Side-chain replacements in a minibinder against WalR

The target was the transcriptional regulatory protein WalR.

Target sequence: MTARILIIEDEALVAMELRFVLEDLGHQVTGVAATSRAALDLVRENDVDLALVDIHLSDGATGIELGRELGQDMGVSVLFMTANPGMVRDGVAGAIGVLSKPTDERAVQTAVDYALRRRQGQPTEYAPPGLQLFG

Starting binder sequence: MTADDRSRMREVLPYLRGFIATVERDIANREEPSYSLTAVMEAIRIAHMFLRRYQPDITRPYEAFLRKGDRPEAILEMLQDVIARISRLLA

Predicted structure:
């Protein structure tokens, strides 16, 4: 599956690693945003299938609300990434789930594949390793 | 070496150098680390993506780092070695 993926991450090396992994998997990275405002601008200006959202951004812990807005209001599939998944253990409306940082390439690959299959209405088996599903 | 990997290494290298400068400053000022262990591991992981492809005879930097611990001097030594190796590939 090929998808248009937005990365929302304020640490440049983390964002670069994610971009390289996703590109090597055959996906298009539509952009990298370090703030909620930049992310929303990119979604308004581009077609985005999936967003990888860091919960803590440079403007505070605004990633949770951003992920809710993207998922509920803008039709974007949302996966969170965080060193502290307990912050979202009750789930976030509009989001699929959360990956615990640090993540490896395989965890990213399987979580993204799961999210895209779910977005396309395909059957989804067990949760990928490392991905905590909401709901 | 592929053109994509060359371009990616050139994109990454300034950020790794900036990280080194941060670690050096913290050591020099006897301050608490202004960086997270997670950020260190991401820096090592991204460098390792290229090194394992083009220098397969080296030990994984991530595993070597874990054996040495997280002392700032060990982090600095590892990052300097990684940068020197990436710079050689780009030469």
């Amino acid at each position: 599956m090929t998808a248009r993926i937005l990365i929302i991450e304020d640490e440049a090396l983390v964002a670069m690693e994610l971009r390289f992994v996703l590109e090597d998997l055959g996906h298009q990275v539509t952009g990298v945003a370090a703030t909620s405002r930049a992310a929303l601008d990119l979604v308004r200006e581009n077609d985005v299938d999936l967003a990888l959202v860091d919960i803590h951004l440079s403007d505070g812990a605004t990633g949770i609300e951003l992920g809710r807005e993207l998922g509920q209001d803008m039709g974007v599939s949302v996966l969170f990434m965080t060193a502290n998944p307990g912050m979202v253990r009750d789930g976030v409306a509009g989001a699929i789930g959360v990956l615990s940082k640090p993540t490896d390439e395989r965890a990213v690959q399987t979580a993204v594949d799961y999210a895209l299959r779910r977005r396309q209405g395909q059957p989804t088996e067990y949760a990928p390793p490392g991905l905590q599903l909401f709901g | 070496m592929t053109a994509d990997d060359r371009s990616r290494m050139r994109e990454v290298l300034p950020y790794l150098r900036g990280f080194i400068a941060t670690v050096e400053r913290d050591i020099a000022n006897r301050e608490e680390p202004s960086y997270s262990l997670t950020a260190v591991m991401e820096a090592i992981r991204i460098a390792h993506m290229f090194l394992r492809r083009y220098q397969p005879d080296i030990t994984r930097p991530y595993e070597a780092f874990l054996r040495k611990g997280d002392r700032p001097e060990a982090i600095l030594e590892m990052l300097q070695d990684v940068i020197a190796r990436i710079s050689r590939l780009l030469a």

All structures and effects described here came from computation, and none was measured in the laboratory.

The first candidate made two replacements, R8H and R53M, in the starting binder, which served as the baseline. R8, in helix 1, lay against target F20 and formed salt bridges with target E23 and D24, while R53, in helix 2, also paired with D24. The combination was predicted to impair binding severely. No reliable complex emerged, possibly because the acidic patch had lost both positive partners.

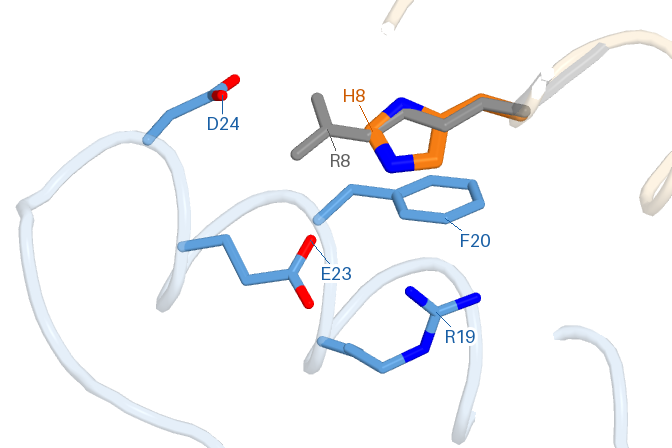
R8H is overlaid on the baseline pose near target R19, F20, E23 and D24, with the old side chain gray, the new one orange and target residues blue. Throughout, dashed lines are the polar contacts of just the one model drawn; the discussion ignores those that don't recur across predictions.

The second candidate carried R8M alone, changing the arginine beside target F20, E23 and D24 while retaining binder R53. Predicted binding fell sharply, and the binder could not be placed with confidence. Methionine can cover an aromatic ring but cannot form salt bridges, which suggested that nonpolar contact was not enough here.

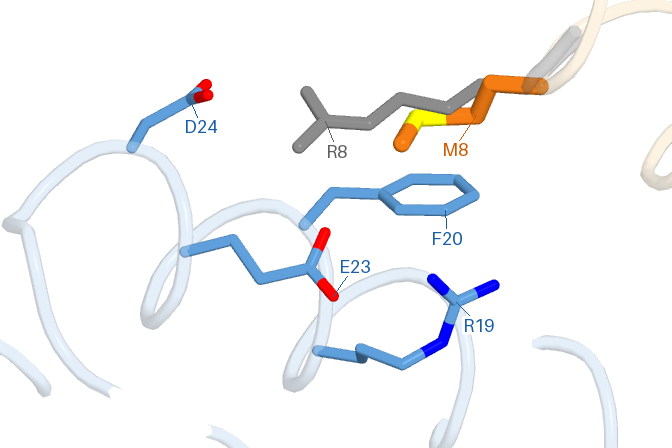
R8M is shown on the baseline pose beside target R19, F20, E23 and D24.

Next, E11W in helix 1 was paired with R45K in helix 2. Binder E11 had touched target M16 and formed a salt bridge with R19; binder R45 had paired with target E17 and hydrogen-bonded to the backbone of T103. The candidate was predicted to be very harmful. Its position on the target was uncertain, and although losing the ion pair with R19 was a plausible cause, this comparison could not separate the replacements.

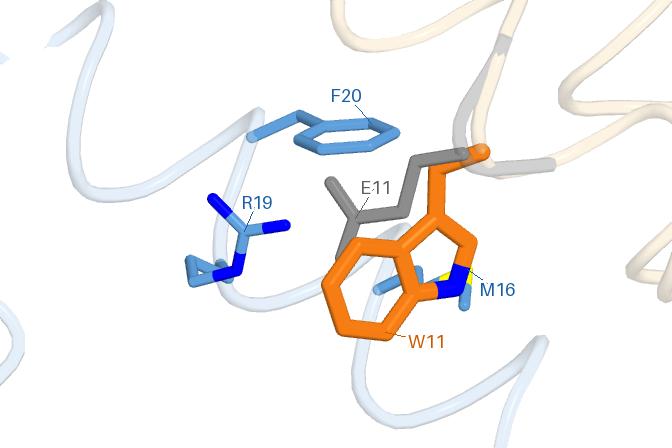
E11W is superimposed on the baseline pose with target M16, R19 and F20.

Another candidate combined E11Y with Y15M. Binder E11 had met target M16 and R19, and Y15, a turn further along helix 1, had rested on target A12, L13 and M16. Together the replacements were predicted to diminish binding greatly. No dependable arrangement was found, perhaps because a salt bridge and a broad aromatic surface had been removed at once.

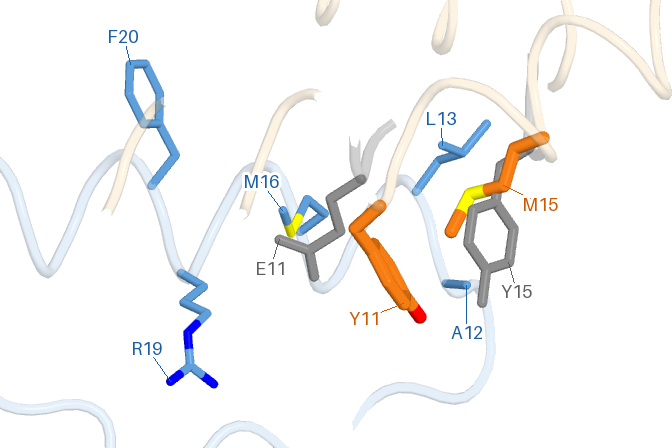
Y15M and E11Y appear with target A12, L13, M16, R19 and F20.

D4R reversed the charge of a binder residue early in helix 1 that had no persistent contact with the target. It was predicted to be harmless but brought no clear gain, so the baseline stood. The arginine only grazed target E23, probably too lightly for the opposite charges to matter.

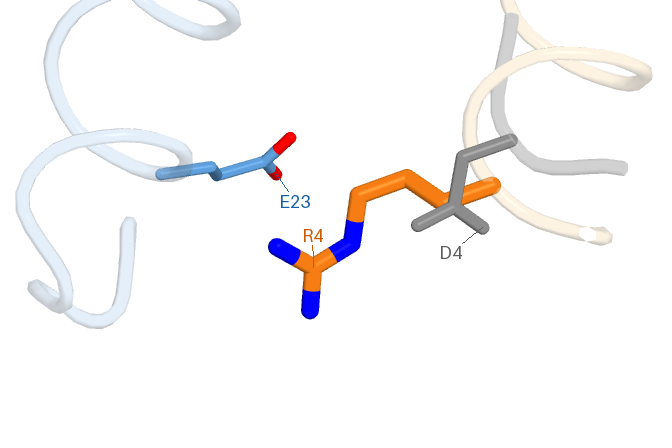
D4R is shown near target E23.

E11Y was then made by itself, replacing the glutamate that touched target M16 and paired with R19. This alone was predicted to impair binding heavily, leaving no trustworthy model of the complex. An aromatic ring apparently could not stand in for the negative charge facing R19. The earlier pairing with Y15M therefore said little about methionine at binder position 15.

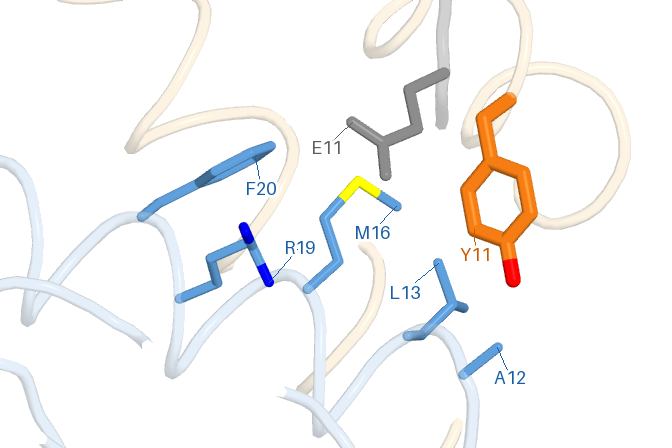
E11Y is drawn among target A12, L13, M16, R19 and F20.

The following candidate joined E11R to I46F. Binder E11 had been the partner of target R19, while I46, in helix 2, had nestled among target L13, M16, E17 and F20. A large loss of binding was predicted, and the new contacts could not be established. Repulsion between arginines and crowding by the phenyl ring were both reasonable explanations.

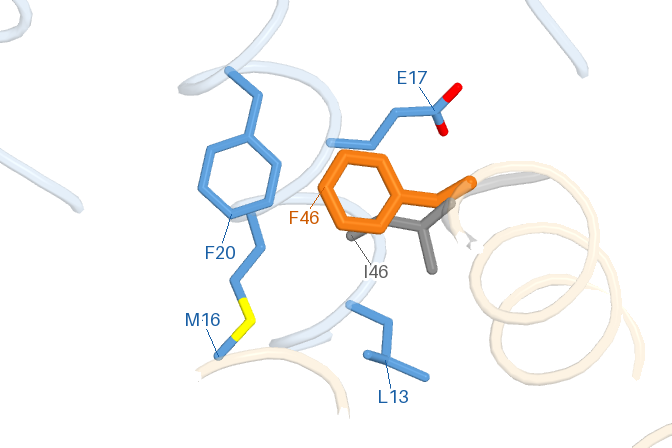
I46F is set on the baseline pose amid target L13, M16, E17 and F20.

R8M was also tried with M49I in helix 2. Both original side chains had leaned on target F20, with the arginine also bridging to E23 and D24. The pair was predicted to be strongly harmful and gave no convincing complex. Since R8M had behaved this way alone, the effect of M49I remained unknown.

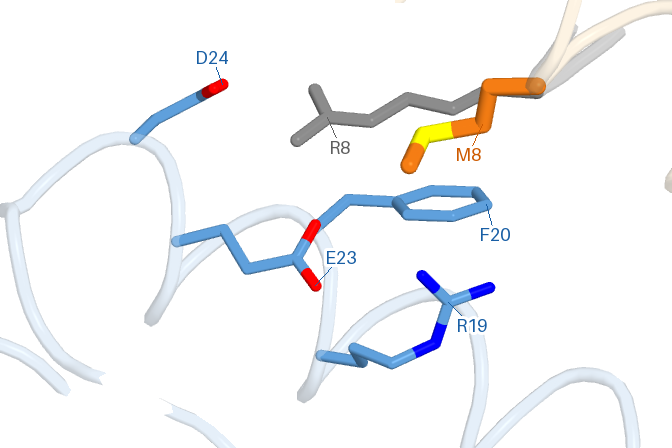
R8M is overlaid on the baseline pose next to target R19, F20, E23 and D24.

R45K, taken singly, altered the binder arginine that engaged target E17 and the T103 backbone. Predicted binding was essentially unchanged, and the replacement was not kept. Lysine preserved both the salt bridge and the hydrogen bond and also lay against E17, so either positive side chain seemed adequate. This pointed to E11W as the likely source of harm when the two were combined.

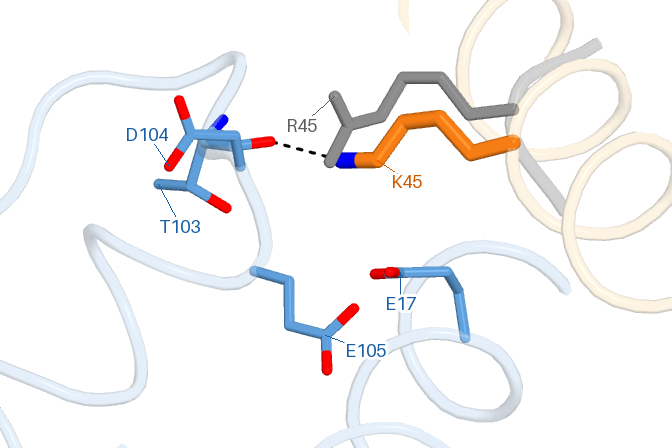
R45K appears beside target E17, T103, D104 and E105.

V12Y and Y15V exchanged a small and a large side chain in helix 1. Binder V12 had contacted target F20, and binder Y15 had covered target A12, L13 and M16. The exchange was predicted to diminish binding drastically, and the binder found no well-defined position. Tyrosine may have been too bulky at position 12, valine too short at position 15, or both.

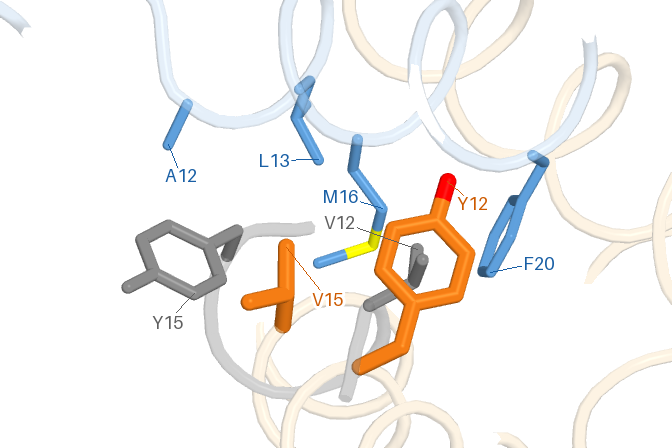
Y15V and V12Y are shown with target A12, L13, M16 and F20.

A further candidate coupled E11W with E42W. Binder E11 had contacted target M16 and R19, whereas E42, in helix 2, had touched target V14 and sat near the like charge of E17. Binding was predicted to be greatly impaired, with no reliable contacts to inspect. Every candidate lacking binder E11 had fared similarly, so tryptophan at position 42 could not be judged separately.

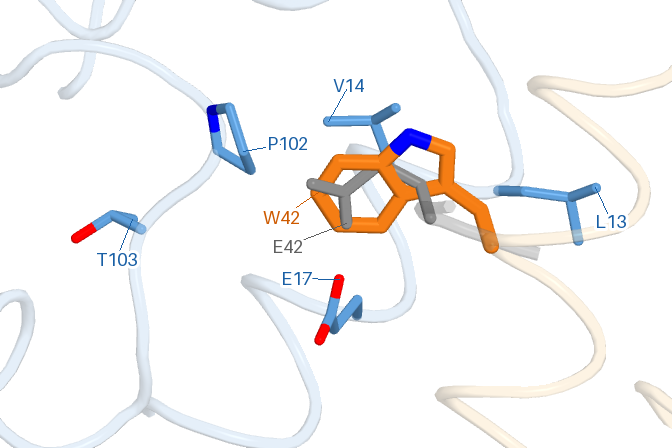
E42W is drawn with target L13, V14, E17, P102 and T103.

I46W changed only the binder isoleucine surrounded by target L13, M16, E17 and F20. It was predicted to be highly harmful, and no credible bound arrangement resulted. The indole was probably too large for a site so close against the target helix, a reading also consistent with the candidate containing I46F.

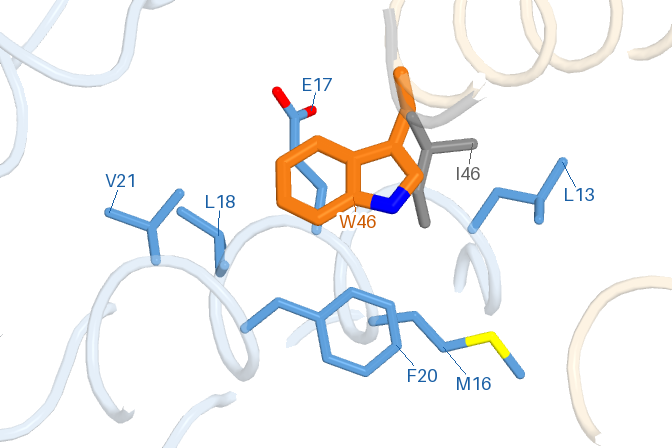
I46W is placed on the baseline pose among target L13, M16, E17, L18, F20 and V21.

R8Q came together with K68A. Binder R8 had engaged target F20, E23 and D24, while K68, in helix 3, had made no lasting contact. The prediction was a steep decline in binding, with the placement of the binder unresolved. Glutamine is polar but uncharged, so loss of the R8 salt bridges was the likelier cause, although K68A was never examined alone.

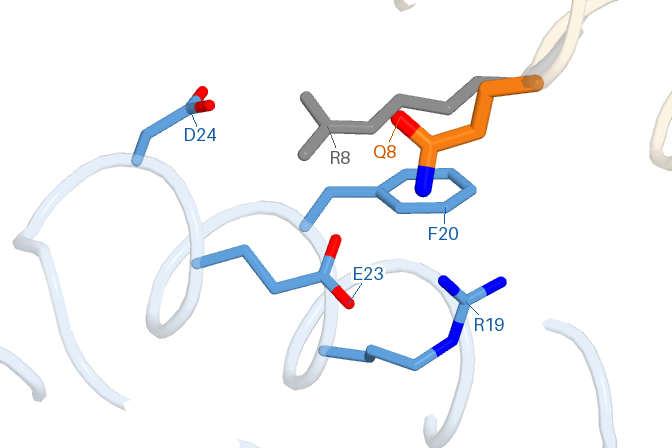
R8Q is superimposed on the baseline pose near target R19, F20, E23 and D24.

D4R was next combined with E42Y. Binder D4 had lacked a steady partner, and binder E42 had touched target V14 close to the negative charge of E17. This candidate was predicted to improve binding, and it became the baseline with both replacements. R4 formed a salt bridge with target D24, while Y42 lay against target V14, E17 and P102 and hydrogen-bonded to the T103 backbone. Because D4R alone had made little difference, the tyrosine probably supplied much of the gain by removing a repulsion and adding contact surface, though the two may have cooperated.

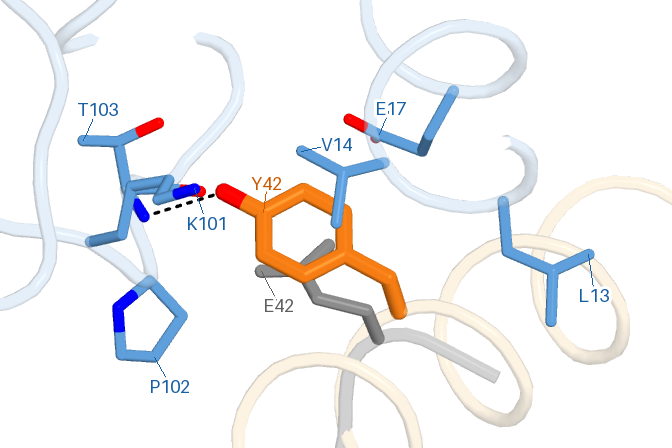
E42Y is shown among target L13, V14, E17, K101, P102 and T103.

On this baseline, F50L replaced a helix 2 phenylalanine that had rested against target F20. The change was predicted to boost binding and was carried forward. Leucine still touched F20, but the surrounding contacts shifted. Binder R8 gained a hydrogen bond to the F20 backbone, binder E11 came against F20, and binder V12 moved from F20 to target M16. Binder Y15 and L16 lost contact with target A12 and L13, respectively. The smaller side chain may have allowed the helices to settle more favorably around F20.

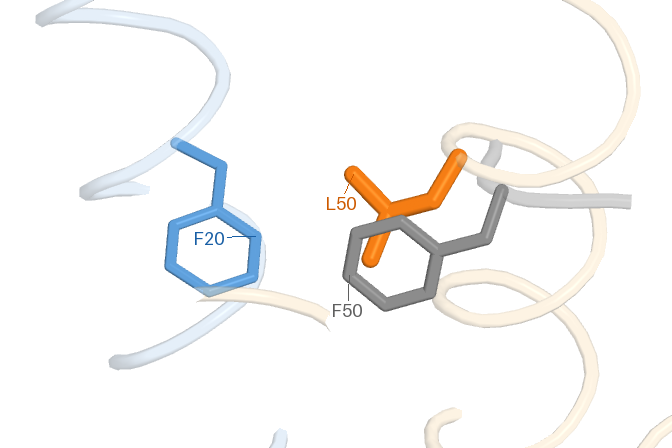
F50L appears next to target F20.

Y15V was then introduced by itself, at the binder tyrosine that now covered target L13 and M16. It was predicted to diminish binding and was set aside. Valine reached only L13. Elsewhere, binder E11 and I46 lost contact with target F20, as did binder A43 with target L13. A new hydrogen bond from binder S36 to target E11 and a contact between binder Y42 and target P102 did not compensate. The ring at position 15 thus seemed both to cover M16 and to help seat the rest of the interface.

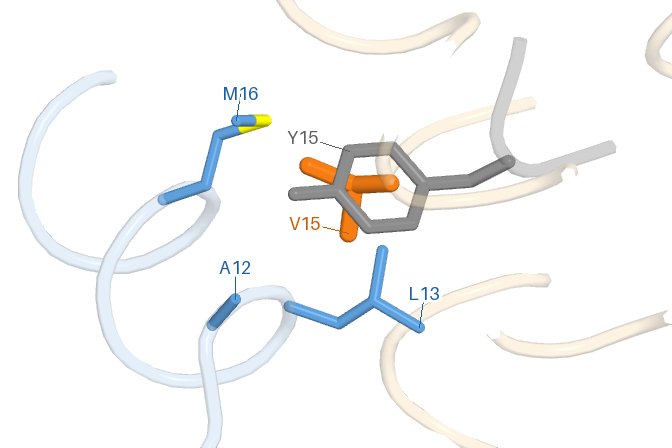
Y15V is drawn beside target A12, L13 and M16.

The best design overall carried D4R, E42Y and F50L. It was predicted to bind far better than the starting binder, and its interface was modelled with confidence.

Final binder sequence: MTARDRSRMREVLPYLRGFIATVERDIANREEPSYSLTAVMYAIRIAHMLLRRYQPDITRPYEAFLRKGDRPEAILEMLQDVIARISRLLA

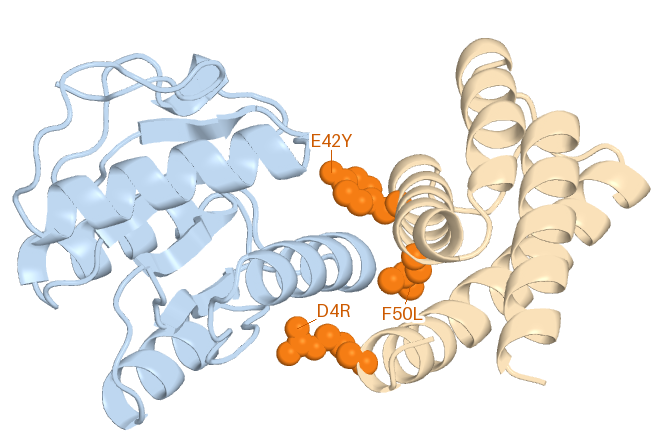
The whole final complex is shown with the target pale blue, the binder pale orange and the side chains introduced by D4R, E42Y and F50L as orange spheres.

Taken together, the predictions favored a binder that covered the nonpolar stripe of target L13, M16 and F20 with side chains of well-matched size. On the binder, this meant isoleucine at 46, tyrosine rather than valine at 15, and leucine rather than phenylalanine at 50, with further contacts from V12, F19, A43 and M49. At position 42 they appeared to favor an uncharged tyrosine, which in the final model lay against target L13, V14 and E17.

Around that stripe, the predictions favored complementary charges: binder R8 facing target E23 and D24, binder E11 facing target R19, and arginine or lysine at 45 facing target E17 and the T103 backbone. Binder R52 and R53 also paired with target E105 and D24, respectively, although their contributions were not isolated, and binder R4 kept no steady contact in the final model. The changes to avoid, by these predictions, were removing the charge at binder position 8 or 11, putting a large aromatic ring at 46, shrinking Y15 to valine and, probably, placing a negative charge next to target E17.